Side-chain preferences of a minibinder for a DnaA C-terminal domain-containing protein

An aspartate stands out at this site, a charged residue on a helix face that continues with leucine and valines. The target is a chromosomal replication initiator DnaA C-terminal domain-containing protein from Rhodospirillales, possibly just one domain of it. All structures and binding effects here are computed, and none is measured.

Target sequence: MSFALAEIRTTAPLRYKVSDPFVAEVIATVAAEFGLSEREMMVHSRDHRIWKPRMAAMYYARLLTSCSLPELGRVFGGRSHTTVLRAFRRCREMIDADEMWAGRMDRLLVKLVEKIVTPRG

Starting minibinder, 91 residues: MTADEAQEKSGAKSNHGLIYVLHTYYTQFMAYLEYLRKQLGKETFKKVKEKELNELIEQLRELKKKYPKRKAVNEVMDIFIHMLNIEIAKN

In silico complex, binder last:
Amino acid sequence: MSFALAEIRTTAPLRYKVSDPFVAEVIATVAAEFGLSEREMMVHSRDHRIWKPRMAAMYYARLLTSCSLPELGRVFGGRSHTTVLRAFRRCREMIDADEMWAGRMDRLLVKLVEKIVTPRG
Amino acid sequence: MTADEAQEKSGAKSNHGLIYVLHTYYTQFMAYLEYLRKQLGKETFKKVKEKELNELIEQLRELKKKYPKRKAVNEVMDIFIHMLNIEIAKN
Repeated sequence: MSFALAEIRTTAPLRYKVSDPFVAEVIATVAAEFGLSEREMMVHSRDHRIWKPRMAAMYYARLLTSCSLPELGRVFGGRSHTTVLRAFRRCREMIDADEMWAGRMDRLLVKLVEKIVTPRG
Repeated sequence: MTADEAQEKSGAKSNHGLIYVLHTYYTQFMAYLEYLRKQLGKETFKKVKEKELNELIEQLRELKKKYPKRKAVNEVMDIFIHMLNIEIAKN
């Protein structure tokens, strides 16, 4: 019972990496969850039905891939690295403050984790 | 507070944080097995791999008992147990 996951010593590289193409999978998975096309998600819009899903995609792309902030900015419609960083921080704050959003983010994370650990084929 | 400390704190209170910690750990465990595969002889590795996989499965089953009401966390642990059993079957 006292054996905690954090107590396992790693003798392997500390960095983990999913495929760089996984950013595309994050985008597709988030778009599908919110009922958007990927193009709709990239549009510069102040509509919460557009920017909240985009924020979630930026969040998980940063969390789960090795892409740099500037690279993610380019992937998300030519946005700056500062925009991606701000989106990441805001998404984390919303997870902590909004139970419905946190639940939606949980569902997304389960789907993405399953894709990461399940090989194609 | 560092980003790592904030994440650990968040994990203690939310499904999101717990899932992230579990995913990070699972990924590190699989990398550890790959490291052992490269360091050990074939027969020795097969024995160690089976032992390590079974031990992690048991740990996950025990951990599920601690979080019976956290559906999303349990779903992730079930995914990991499934994948670990596949690895045992391939060994």

Each design mutates the working design, meaning the best so far, and is compared with it. Residues belong to the binder unless marked as the target's.

Design 1 is L22->I, in helix 2, where leucine rests against target L5. With it in place, the binder is predicted to underperform the working design. No reliable pose emerges, but branching nearer the backbone may suit this spot poorly.

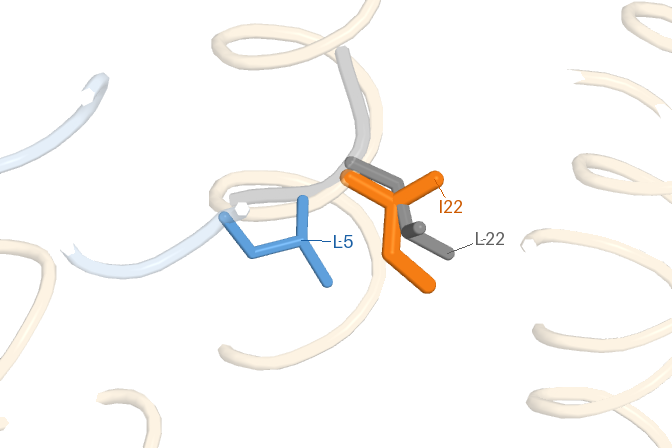
L22->I beside target L5, with the old side chain gray, the new one orange and the target blue. Throughout, dashed lines are the polar contacts of just the one model drawn; the discussion ignores those that don't recur across predictions.

Design 2, Y26->G, removes a helix 2 ring that lies against target V117. The computed effect on binding is strongly unfavorable. The complex cannot be modeled with confidence. Glycine offers no side chain to cover the valine and may also loosen the helix.

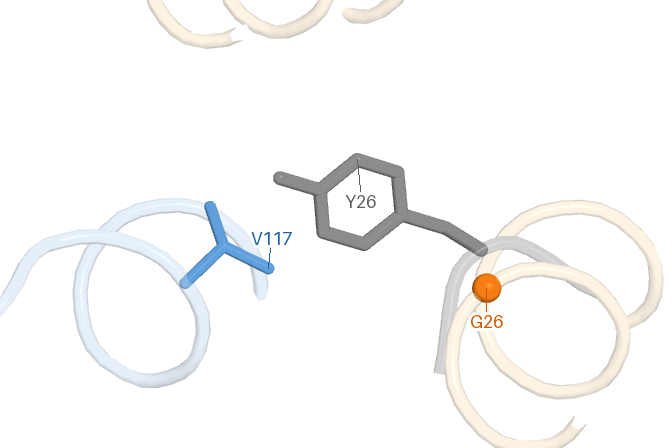
Y26->G near target V117, laid onto the earlier pose.

Design 3 is H16->E + A72->L. H16, in helix 2, hydrogen-bonds to target Y59 and Y60, touches target I95 and L109, and makes a backbone hydrogen bond to target D106. A72, in helix 4, grazes target D106 and V110. The predicted effect is much weaker binding. The pose is uncertain, and either a buried charge or added bulk could be responsible.

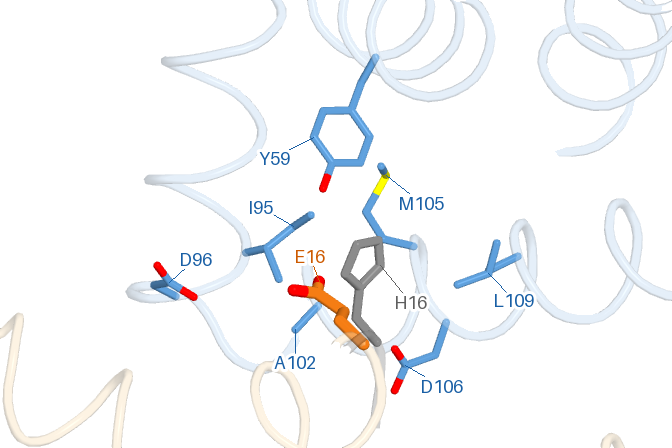
H16->E laid onto the earlier pose, among target residues including Y59, I95, D106 and L109.

Design 4, Y35->F, alters a helix 2 tyrosine that brushes target T11 and A12. In the model, the binder appears to bind about as tightly. F35 has no consistent partner, suggesting the hydroxyl matters little. The pose moves, bringing A72 against target D106, while H16 loses target I95 and its backbone bond to target D106. The mutation is not kept.

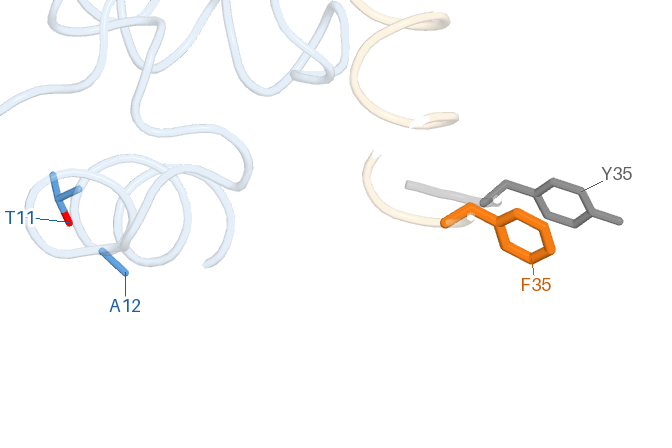
Y35->F beside target T11 and A12.

Design 5, L22->F, replaces the leucine on target L5 with a ring. Prediction versus the working design: far worse. No dependable pose results. Since isoleucine also falls short, shape probably matters here beyond simple hydrophobicity.

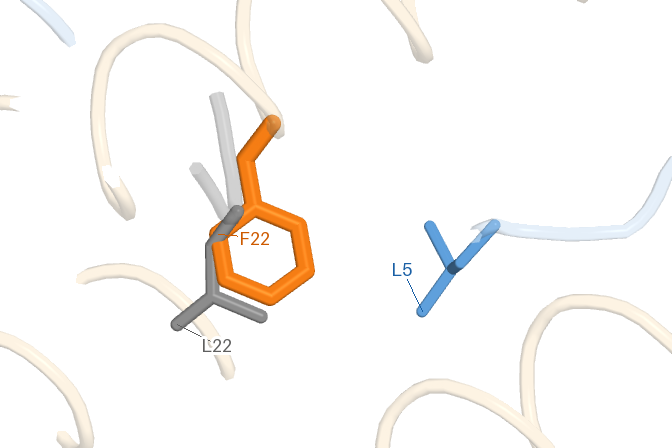
L22->F beside target L5.

Design 6, Y26->H, changes the ring against target V117. The binder is predicted to underperform the working design. Its placement is unresolved, but a smaller, more polar ring plausibly replaces only part of tyrosine's packing, consistent with the larger loss for glycine.

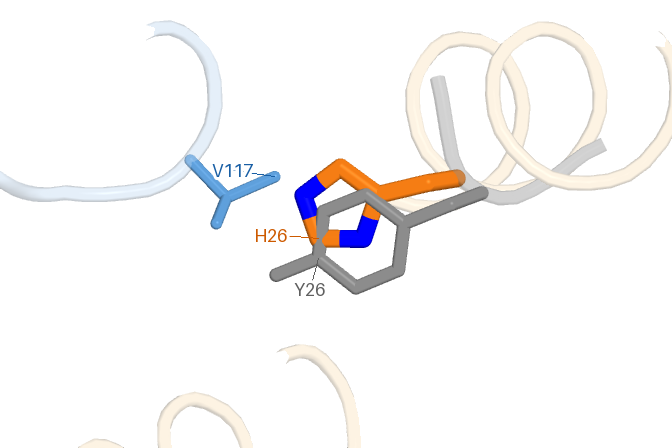
Y26->H beside target V117.

Design 7 is H16->A + F80->S. H16 reaches target Y59, Y60, I95 and L109, while F80, in helix 4, covers target V113 and V117. The computed effect is strongly unfavorable. There is no trustworthy pose. Both mutations remove packing surface, and their shares of the loss cannot be separated.

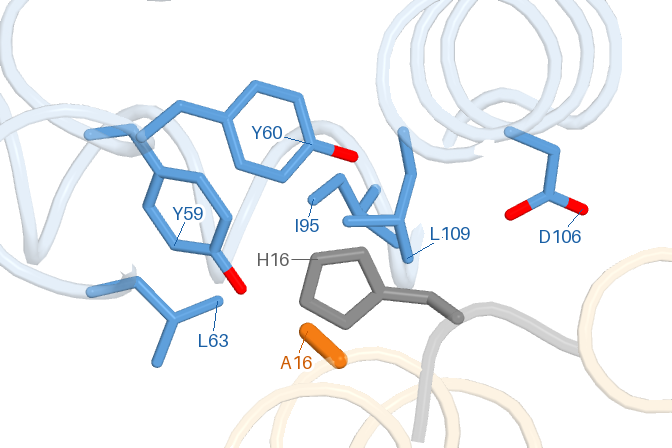
H16->A among target Y59, Y60, L63, I95, D106 and L109.

Design 8, Y20->F + V76->A, changes the helix 2 contact with target L63 and the helix 4 contact with target V110. Binding is expected to get much weaker. With the geometry unsettled, the missing hydroxyl, a gap beside target V110, or both could explain it.

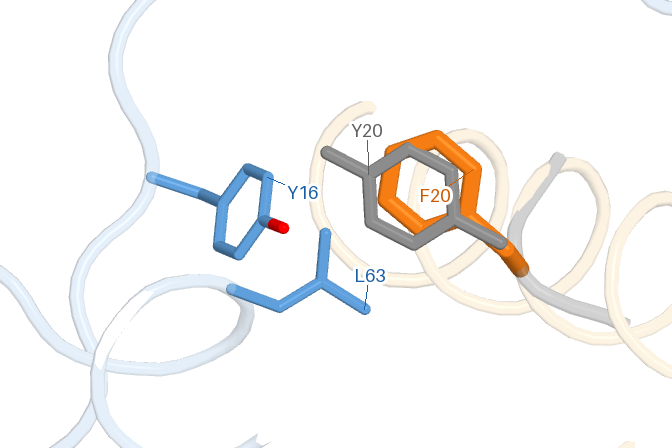
Y20->F near target Y16 and L63, laid onto the earlier pose.

Design 9 is L22->I + Q59->E. L22 meets target L5, and Q59, in helix 3, leans on target F3. In the model, the binder appears to bind less tightly. No clear pose is available. L22->I alone is also unfavorable, so the new charge need not be the cause.

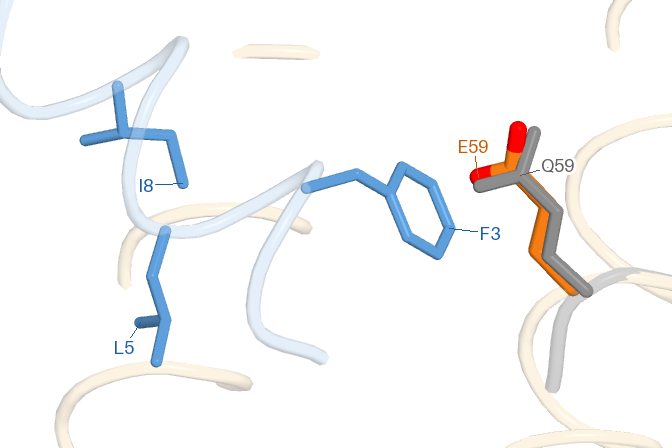
Q59->E near target F3, L5 and I8.

Design 10, H23->R, replaces a helix 2 histidine lying against target V113 and I116. Prediction versus the working design: roughly equivalent. Arginine keeps both contacts in a shifted pose, probably through its hydrocarbon stem. The starting sequence remains the working design.

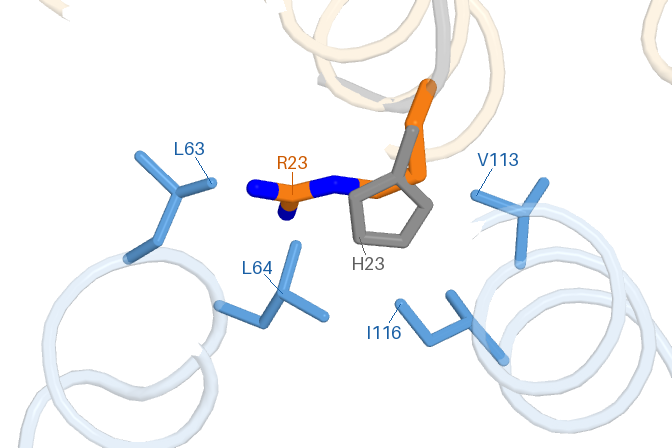
H23->R near target L63, L64, V113 and I116, with the old binder laid onto the new pose.

Design 11, H23->A, shortens that same neighbor of target V113 and I116. The binder is predicted to outperform the working design, and the mutation is carried forward. A23 keeps only target V113. As the binder resettles, A72 meets target D106 and E75 meets target V110, while H16 loses its hydrogen bond to target Y59 and its backbone bond to target D106. A small side chain may let helix 4 sit closer.

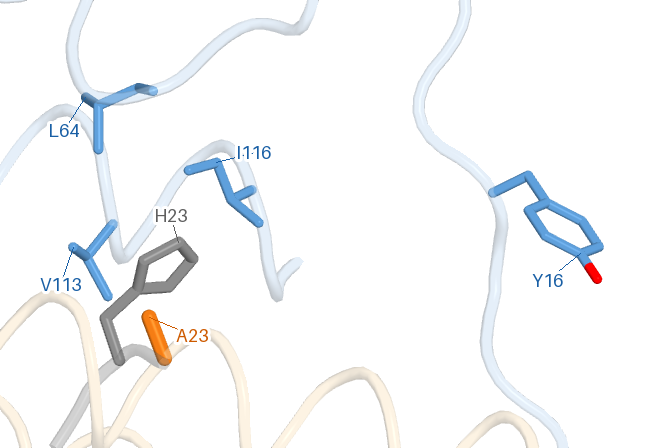
H23->A near target Y16, L64, V113 and I116.

Design 12 is Y20->L + T27->L, both in helix 2. Y20 touches target L63, and T27 now skims target I116. The computed effect is favorable, and both mutations are kept. L20 retains target L63, and L27 sits against target I116. In the adjusted pose, H16 gains a hydrogen bond to target D106 and leaves target I95. Better nonpolar packing is plausible, though neither leucine can be credited alone.

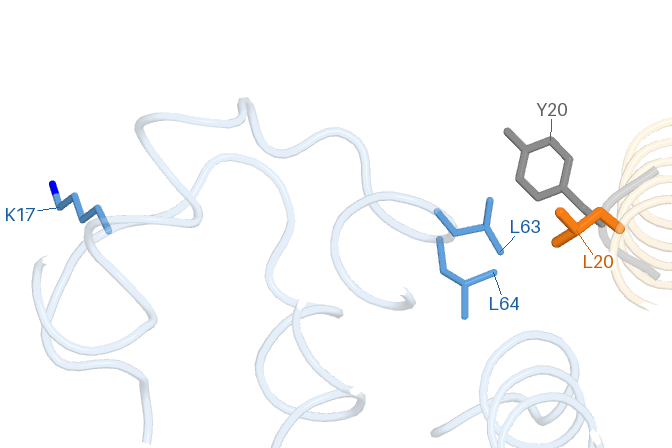
Y20->L near target K17, L63 and L64.

Design 13, I19->Y, replaces the helix 2 isoleucine resting on target L109. The predicted effect is much weaker binding. No convincing pose is found, and tyrosine is probably too large for the space.

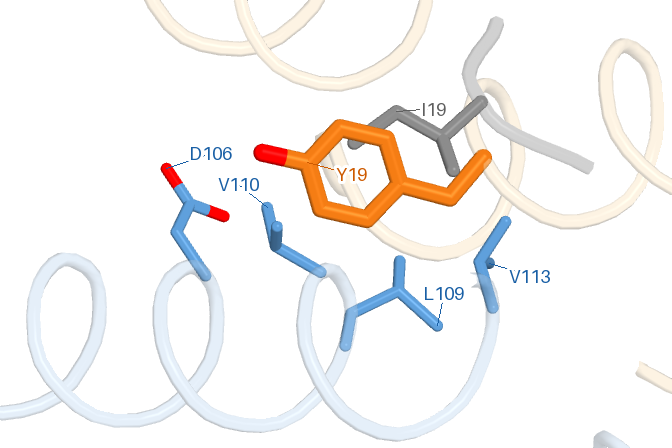
I19->Y near target D106, L109, V110 and V113, laid onto the earlier pose.

Design 14, N74->Q, lengthens a helix 4 residue with no stable target contact. The modeled binder appears to bind just about as tightly. Q74 also lacks a partner, which likely explains the tie, although a shift brings Y25 onto target F3. The working design keeps N74.

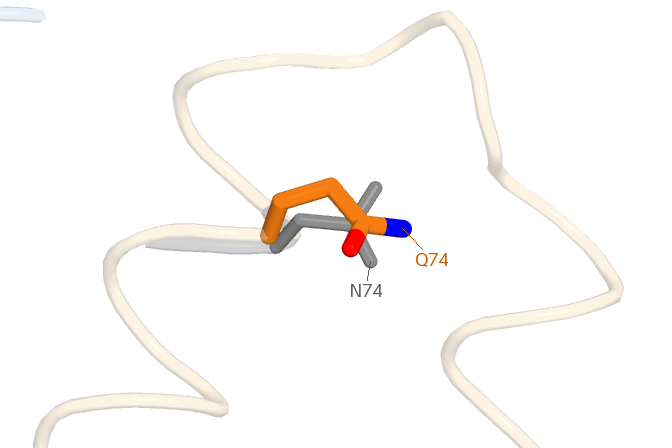
N74->Q, with the old binder laid onto the new pose and no target residue near enough to draw.

Design 15 is I19->L + L27->A, at residues touching target L109 and I116 respectively. Prediction versus the working design: far worse. L19 contacts target D106 and L109, and A27 meets target Y16. In the altered pose, H16 loses its hydrogen bonds to target Y60 and D106 and its contact with target L109. It regains target I95 and the backbone bond to target D106, while Y25 reaches target A4. Either the new shape at 19 or the smaller residue at 27 may unseat helix 2.

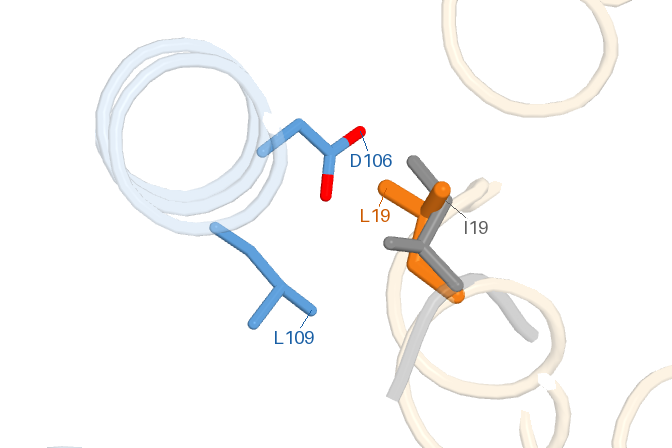
I19->L near target D106 and L109, with the old binder laid onto the new pose.

Design 16, I19->G, removes the side chain facing target L109. The binder is predicted to underperform the working design by a wide margin. Its position is undetermined. Taken with tyrosine, this suggests a space that must be filled but is easily overfilled.

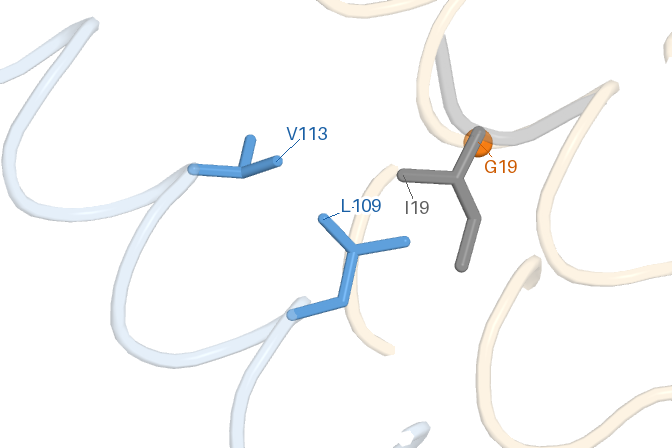
I19->G near target L109 and V113, laid onto the earlier pose.

Design 17 is H16->I. The histidine currently hydrogen-bonds to target Y59, Y60 and D106, and lies against both tyrosines and target L109. The computed effect is favorable, and the mutation is kept. I16 gives up those bonds and nestles against target I95 and L109. The pose shifts, adding contacts from L20 to target Y16, V21 to target I8, and Y25 to target F3. Burying a polar ring costs it its water, so a nonpolar side chain may suit this pocket better even without hydrogen bonds.

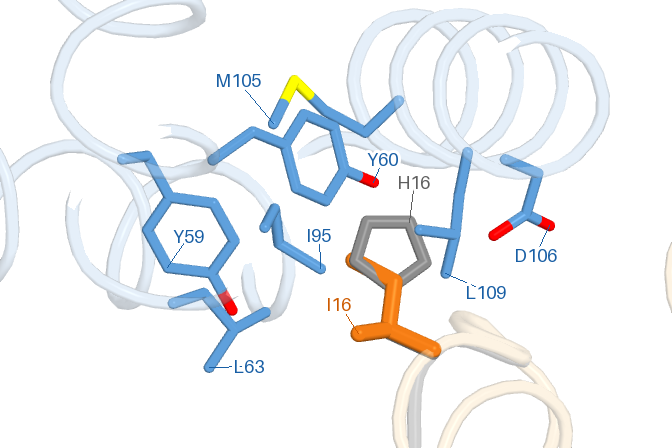
H16->I among target residues including Y59, Y60, I95 and L109, with the old binder laid onto the new pose.

Design 18, V21->Y, enlarges a helix 2 residue touching target I8 and L14. Binding is expected to get neither clearly stronger nor weaker. Y21 keeps only target I8, and E75 leaves target V110. The position seems to have room for a ring without benefiting from it, and valine stays.

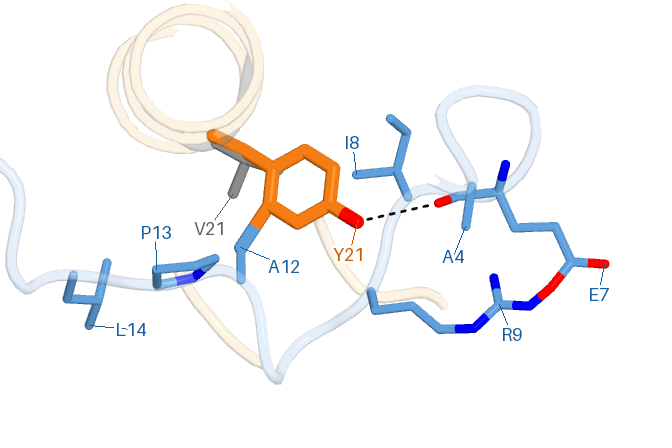
V21->Y near target residues including I8 and L14.

The best overall is design 17, carrying H16->I + Y20->L + H23->A + T27->L. It is predicted to bind far better than the start, and its interface is modeled with confidence.

Final sequence: MTADEAQEKSGAKSNIGLILVLATYYLQFMAYLEYLRKQLGKETFKKVKEKELNELIEQLRELKKKYPKRKAVNEVMDIFIHMLNIEIAKN

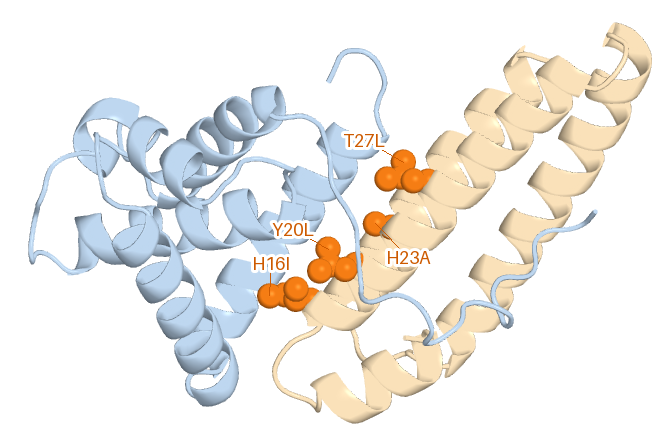
The final complex, target pale blue and binder pale orange, with side chains that differ from the start as orange spheres.

The predictions favor a closely fitted nonpolar face on helix 2. That means isoleucine at 16 against target I95 and L109, isoleucine at 19 against target L109, a small alanine at 23 against target V113, and tyrosine at 26 over target V117. Leucines at 20 and 27 are favored as a pair, and both end up touching target Y16. Leucine is also preferred at 22, although the final contacts do not explain why.

On helix 4, V76 and F80 cover target V110, V113 and V117 and seem worth keeping, though each is changed only alongside another mutation. Other modeled contacts have no isolated test: Y25, Q28, F29 and Y32 surround target F3, N15 hydrogen-bonds to target D106, and Q59 bonds to the backbone of target F3 and L5.

The predictions argue against glycine at 19 or 26, tyrosine at 19, isoleucine or phenylalanine at 22, and histidine at 26. The substitutions tried at 21, 35 and 74 make little difference. Above all, they favor hydrophobic side chains sized to each space.